# Exploring substitutions in a minibinder against a VapC family toxin

The binder covers a largely helical surface of a type II toxin-antitoxin system VapC family toxin. This patch mixes nonpolar side chains, including leucines and a proline, with charged and polar ones, and extends into neighbouring loops.

Target sequence: MSKPTSVLDSSAILAVLNAENGATNVEPLLSRSIVSSVNVAEVLTKLVERNISLKNALENFLKLGLKIVEFDVNQAAKVAELRPVTKHLGLSLGDRSCLSLAISENITAVTADKIWSSLNLCKVKVIR

Starting minibinder, 72 residues: GEARLRALLRKLGLPFNEKLASAPVSADGGEEARAYYDRFERRVAEVEDLSEEEVAVISRFRARLVRYMLAQ

This is the structural model for those sequences.
């Protein structure tokens, strides 16, 4: 993958997989996007909850062309550091995992959640 | 949209598959879609000079194929 332009959170990926409003804003970015393995776990969990087998969910997820970034201890520290400045928005571990990657890579965080637009931590693209 | 996809598929030497351009049609479509996807990715890997615009079209088509296969 040449230099990535975006980090996708779970809601953006689910919008693509479910053809939700905003999916067309994410679809052209997939080949130049990265995703934290924490957000991958969230997406796969949602697919399994919908009675899609883990095998099918994972096999087809991998076909989206996203580069998966393994969650390591350095990322864990950055995620914890984000808690005070994101506490007022109630952002989850997965949300902060996405944001921490966007900050460290100096690229855009892509989400379906409008409340991210109030952050001054990195560039944010809200898809709907 | 469809014109750019057709041009890309022509460049890749792949037929335009009407079923994969529209809603899923049958349970057996999953096997056909998977085979088409494998051919698509093989052809994409052989092309070294894809434009930014072509990469965006590829990404959109991948999403379409994945949704189709998940619906099977």
């Amino acid at each position: 993958m040449s230099k990535p332009t975006s980090v996708l959170d779970s809601s953006a990926i689910l919008a693509v997989l479910n053809a939700e409003n905003g999916a067309t804003n994410v679809e052209p970015l997939l080949s130049r996007s990265i995703v934290s393995s924490v957000n991958v776990a969230e997406v796969l969990t949602k697919l399994v909850e919908r009675n899609i087998s883990l095998k099918n969910a994972l096999e087809n997820f991998l076909k989206l062309g996203l580069k998966i970034v393994e969650f390591d201890v350095n990322q864990a520290a950055k995620v914890a550091e984000l808690r005070p400045v994101t506490k007022h928005l109630g952002l989850s571990l997965g949300d902060r995992s996405c944001l921490s990657l966007a900050i460290s890579e100096n690229i855009t965080a892509v989400t379906a959640d409008k409340i991210w637009s109030s952050l001054n931590l990195c560039k944010v693209k809200v898809i709907r | 949209g469809e014109a750019r996809l057709r041009a890309l598929l022509r460049k890749l030497g792949l037929p335009f598959n009407e079923k994969l351009a529209s809603a899923p049609v049958s349970a057996d479509g999953g096997e056909e879609a998977r085979a088409y996807y494998d051919r698509f990715e093989r052809r994409v890997a052989e092309v070294e000079d894809l434009s930014e615009e072509e990469v965006a079209v590829i990404s959109r088509f991948r999403a379409r194929l994945v949704r189709y296969m998940l619906a099977q």

All structures and binding effects here are model predictions, and experiments might show something different. Each candidate is made from the best design so far, the incumbent, and compared with it. Substitutions are always in the binder.

## 1. S59F and A63P

In binder helix 4, Ser59 hydrogen-bonds to target Ser31 and touches Pro28, while Ala63 rests against target Glu27. The candidate is a far poorer predicted binder, with no reliable placement on the target. Phenylalanine cannot make serine's side-chain hydrogen bonds and proline tends to disrupt helices, so either could be responsible.

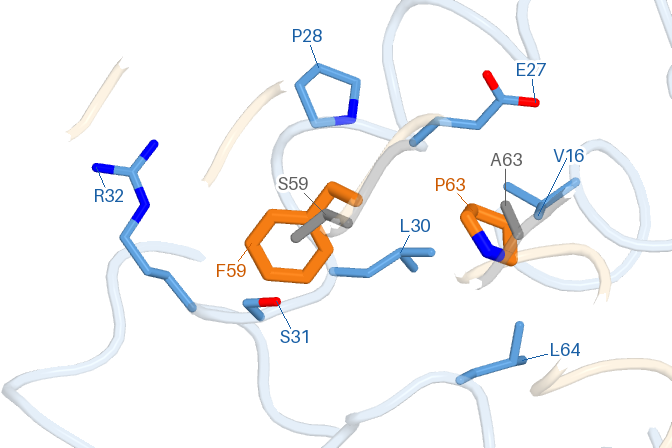
S59F and A63P are overlaid on the incumbent's pose, with old side chains gray, new ones orange and target residues, including Glu27, Pro28 and Ser31, blue. Here and below, any dashes link polar atoms that lie close in one sampled model; the text follows the consensus of the predictions, so the two can differ.

## 2. Y37V

Tyr37, in helix 3, lies against target Lys63 and hydrogen-bonds to its backbone. Predicted binding is essentially unchanged, and the incumbent stays. Valine still touches Lys63, although the hydrogen bond and binder Met69's contact with that lysine disappear. Nonpolar contact may be enough at position 37.

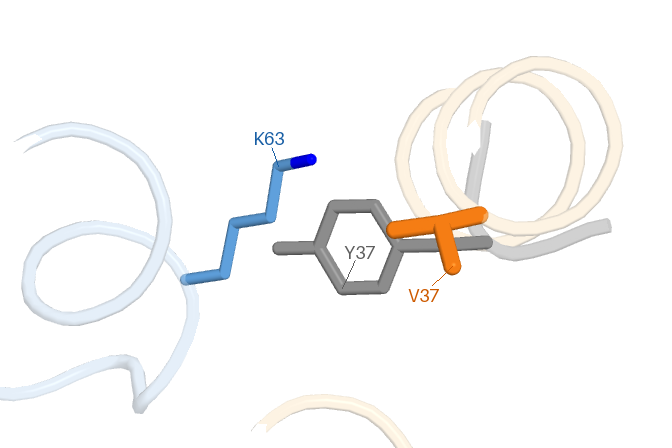
Y37V is shown beside target Lys63.

## 3. R60N

Binder Arg60, in helix 4, leans on target Glu27 and Pro28. Asparagine brings a predicted loss. It touches and hydrogen-bonds to Glu27 but no longer reaches Pro28, suggesting that a short polar group poorly replaces a long side chain here.

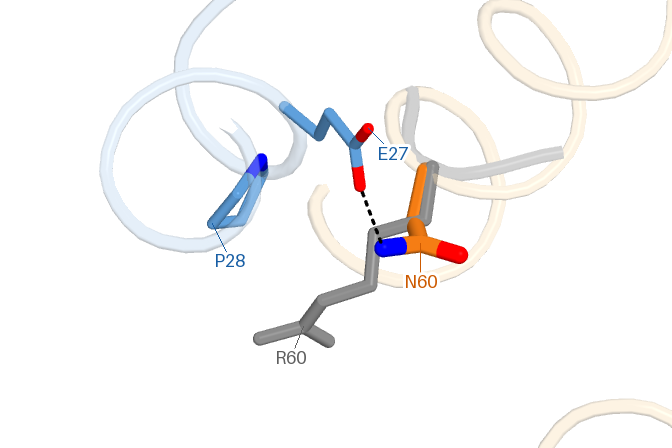
R60N appears with target Glu27 and Pro28.

## 4. V66T and M69N

Further along helix 4, Val66 nestles among target Asn60, Lys63 and Leu64, and binder Met69 touches the same lysine. The result is a large predicted loss. Both new residues hydrogen-bond to target Asn60, and binder Leu70 gains contact with target Leu47, but neither substituted position touches Lys63. The polar bonds probably fail to repay the lost nonpolar packing.

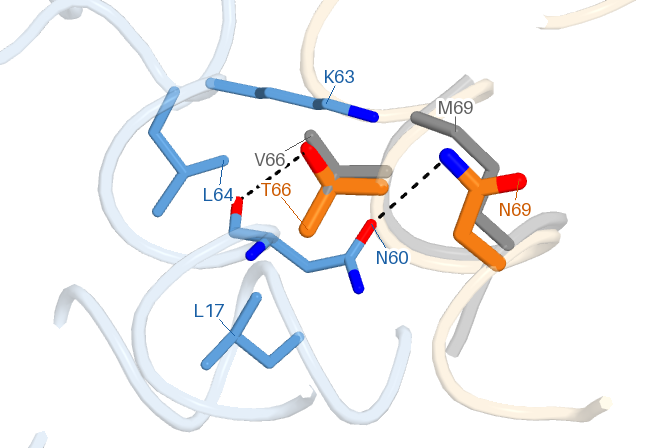
V66T and M69N are drawn with target Leu17, Asn60, Lys63 and Leu64.

## 5. E2D and R4A

Glu2 and Arg4 sit in binder helix 1 and make no lasting target contact. The prediction hardly moves, and neither substitution is kept. The replacements also stay clear of the target, which likely explains the indifference.

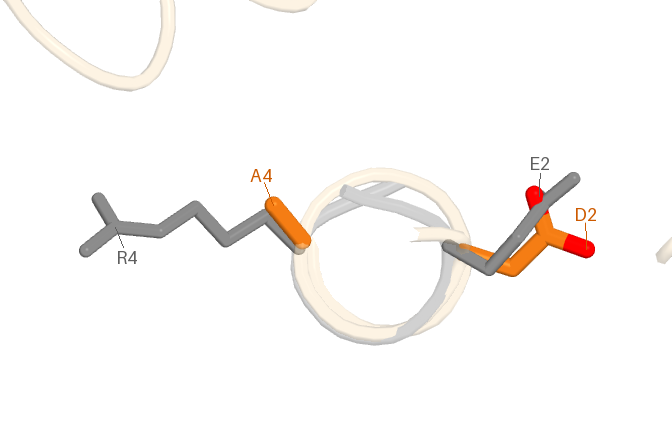
E2D and R4A are shown with no target residue close enough to draw.

## 6. E41D and R60M

Binder Glu41, in helix 3, has no persistent target contact, whereas Arg60 lies against target Glu27 and Pro28. The pair gives a predicted gain and becomes the incumbent.

Asp41 remains out of contact, Met60 keeps both of arginine's partners, and binder Ser59 now also touches target Leu30. Methionine's flexible, nonpolar chain plausibly suits the proline ring and the carbon stem of the glutamate, although neither substitution is tested alone.

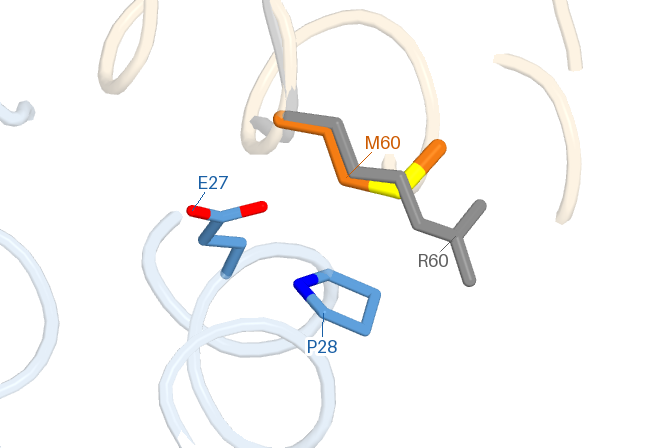
R60M is shown against target Glu27 and Pro28.

## 7. K11R

Lys11, in binder helix 1, has no regular partner on the target. Predicted binding stays level, so the incumbent keeps lysine. Arg11 finds no partner either. Binder Met60 loses its contacts with target Glu27 and Pro28 at no evident cost, a caution against leaning heavily on any one modelled contact.

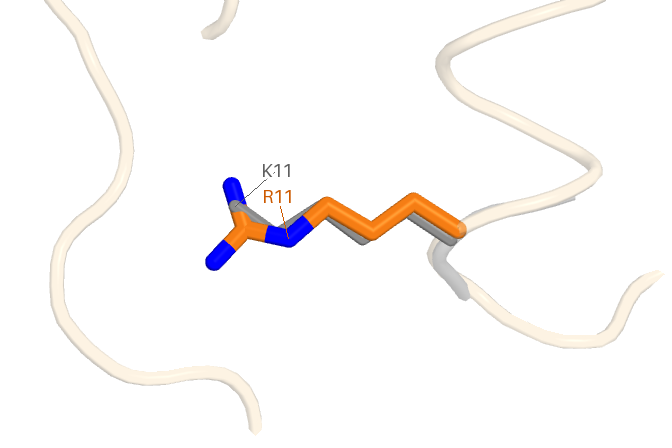
K11R appears with no target residue near enough to include.

## 8. Y37E

Binder Tyr37 still touches target Lys63 and bonds to its backbone. Glutamate makes this a much poorer predicted binder. It keeps contact with Lys63 and forms a salt bridge to it, but the backbone bond goes, as do binder Met69's contact with that lysine and binder Arg62's hydrogen bond to target Ser31. Since valine is tolerated, the likely problem is the charge, which is costly to pull out of water.

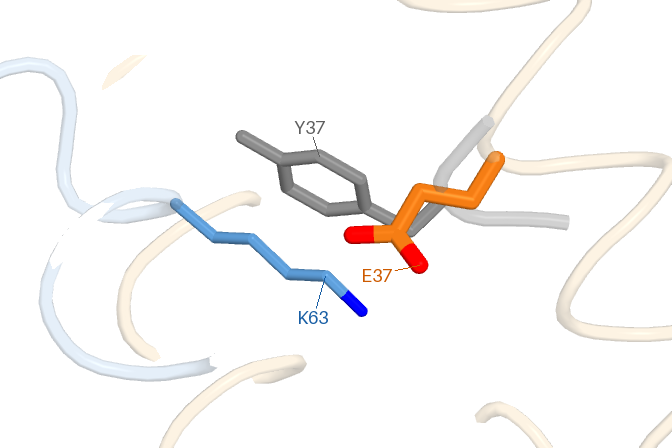
Y37E is drawn next to target Lys63.

## 9. R62Q and R67F

Both arginines belong to binder helix 4. Arg62 hydrogen-bonds to target Ser31. Arg67 bonds to the backbone of target Val16, touches Leu17 and Ala19, and forms a salt bridge with Glu27. A large predicted loss follows, and the candidate has no dependable bound arrangement. Removing the arginines' polar interactions is a plausible cause, but their shares cannot be separated.

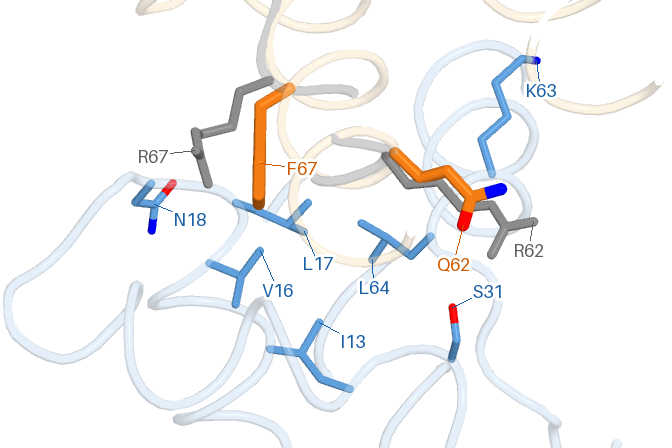
R62Q and R67F are superimposed on the incumbent's pose near target Val16, Leu17, Ser31 and Lys63.

## 10. R62L and R67K

The same positions change: Arg62, the partner of target Ser31, and Arg67, which links target Val16 and Glu27. Predicted binding falls steeply, again without a trustworthy placement. Keeping a positive charge at position 67 does not rescue this pair. Lysine may miss arginine's broad hydrogen-bonding group, leucine may be unsuitable at 62, or both.

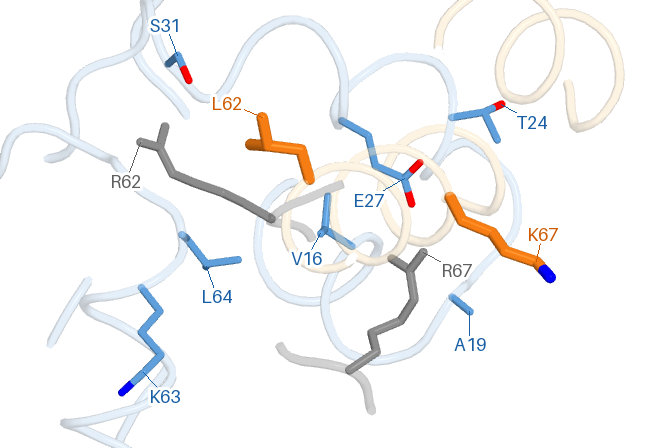
R62L and R67K are laid onto the incumbent's pose near target Val16, Ala19, Glu27 and Ser31.

## 11. R67Y

Here binder Arg67, with its bond to target Val16 and salt bridge to Glu27, changes alone. The candidate is a poorer predicted binder. Tyrosine rests against target Leu17, Asn18 and Ala19 but makes neither polar interaction.

Elsewhere, binder Met60 trades contact with target Pro28 for a backbone hydrogen bond to Glu27, and binder Arg62 reaches target Lys63 and Leu64. These additions apparently cannot replace what Arg67 supplies.

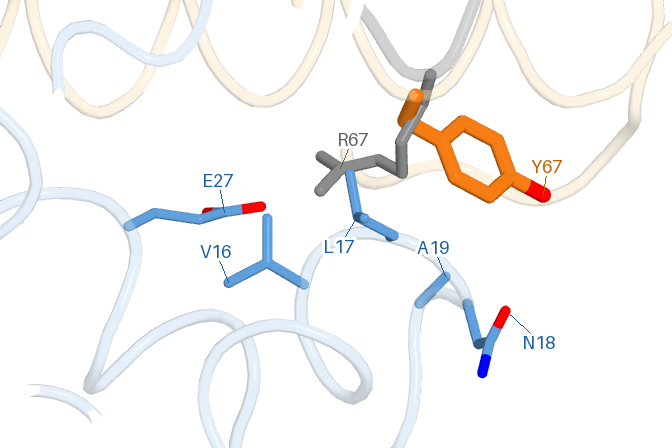
R67Y is shown with target Val16, Leu17, Asn18, Ala19 and Glu27.

## 12. V55I and V66A

In helix 4, Val55 only grazes target Ser31, while Val66 fits against target Asn60, Lys63 and Leu64. The predicted loss is large, and where the binder sits becomes uncertain. Alanine may leave a gap at position 66, though the extra bulk at 55 could also contribute.

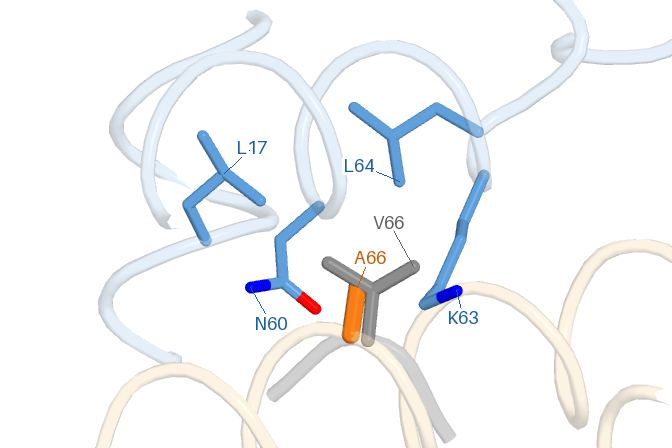
V66A appears among target Leu17, Asn60, Lys63 and Leu64.

## 13. R62W

Binder Arg62 offers a hydrogen bond to target Ser31. Tryptophan yields a far poorer predicted binder, for which no convincing complex emerges. Its rigid rings may fit badly where a flexible polar chain reaches the serine. A change at position 62 alone can therefore upset the modelled interface.

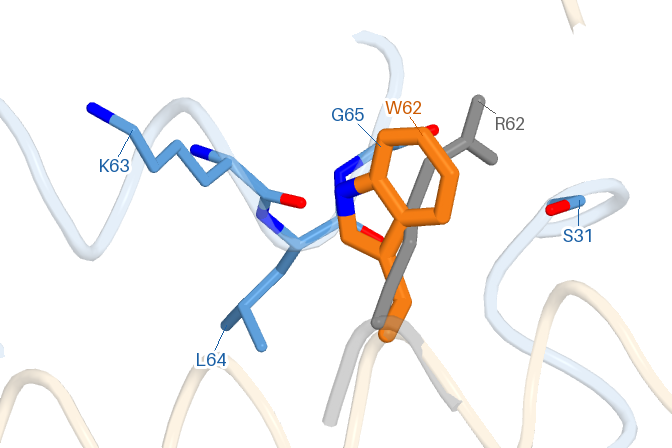
R62W is overlaid on the incumbent's pose beside target Ser31, Lys63, Leu64 and Gly65.

## 14. M60R and A63S

Binder Met60 covers target Glu27 and Pro28, and binder Ala63 also meets Glu27. Together the substitutions cause a large predicted loss. The restored arginine touches only Glu27, the new serine touches and hydrogen-bonds to that glutamate, and binder Ser59 loses target Leu30. This patch seems to prefer nonpolar packing to added polarity, though the two effects are entangled.

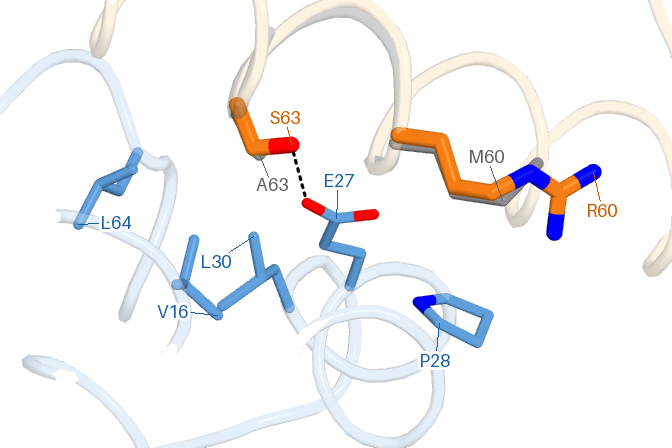
M60R and A63S are drawn with target Glu27, Pro28 and Leu30.

## 15. M69D

Binder Met69 lies along target Lys63. With aspartate, predicted binding drops sharply. A salt bridge to Lys63 forms, but binder Tyr37 loses its packing and hydrogen bond there, and binder Ser59 parts from target Leu30. As with Y37E, an acid beside this lysine appears to disturb more than it adds.

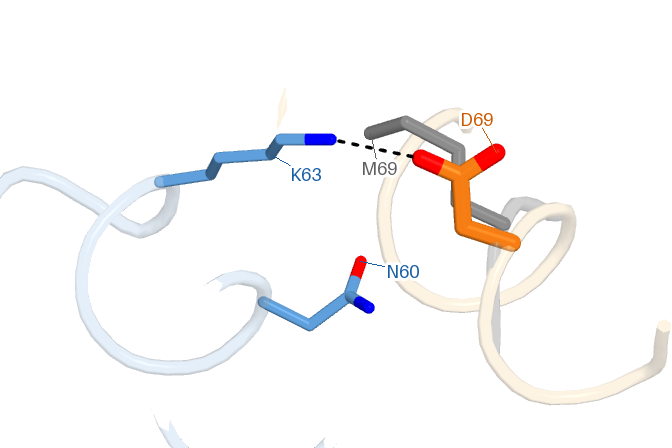
M69D is shown near target Asn60 and Lys63.

## 16. S22T

Ser22, in binder helix 2, makes no sustained contact with the target. The candidate is a better predicted binder and becomes the incumbent. Thr22 makes no such contact either, so the contacts do not explain the gain.

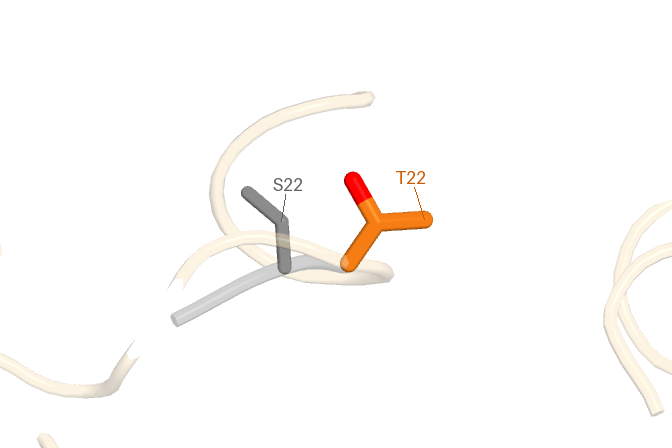
S22T appears with no target residue within drawing range.

## The resulting design

The best design is candidate 16, which carries S22T, E41D and R60M. It is a far better predicted binder than the starting design, with a confidently modelled interface. Binder Arg34, initially near the like charge of target Lys63, now forms a salt bridge with target Glu59, a shift not traced to any one substitution.

Final sequence: GEARLRALLRKLGLPFNEKLATAPVSADGGEEARAYYDRFDRRVAEVEDLSEEEVAVISMFRARLVRYMLAQ

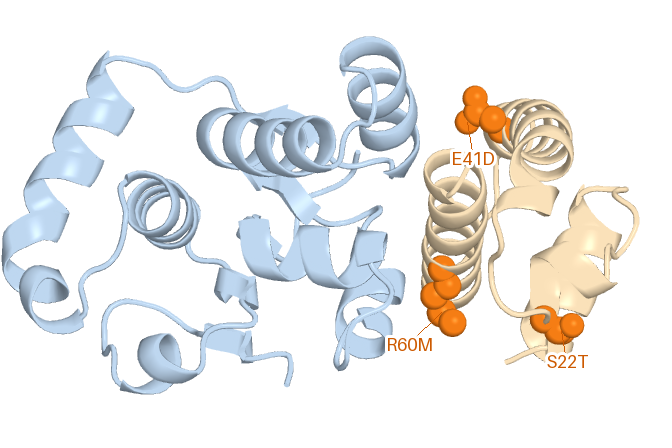
The final complex shows the target in pale blue and the binder in pale orange, with the S22T, E41D and R60M side chains as orange spheres.

## What this target wants from a binder

The predictions favor an interface carried by binder helix 4. Its polar anchors are Ser59 and Arg62 at target Ser31, and Arg67 between target Val16 and Glu27. Every candidate that replaces one of them shows a predicted loss, although Ser59 is never changed alone.

Around these anchors, the predictions favor nonpolar packing: Met60 and a small Ala63 at the target's Glu27–Pro28 patch, and Val66 and Met69 around target Lys63. Much of that evidence comes from paired substitutions. Binder position 37 accepts tyrosine or valine. Binder Glu52 pairs with target Arg32, and binder Leu70 touches target Ile52 and Asn60, but neither position is varied.

The modelled results argue against acids at binder positions 37 and 69, aromatic replacements for Arg62 or Arg67, a short polar residue at 60, and probably proline within helix 4. On this surface, they favor preserving existing packing over trading it for a new hydrogen bond or salt bridge.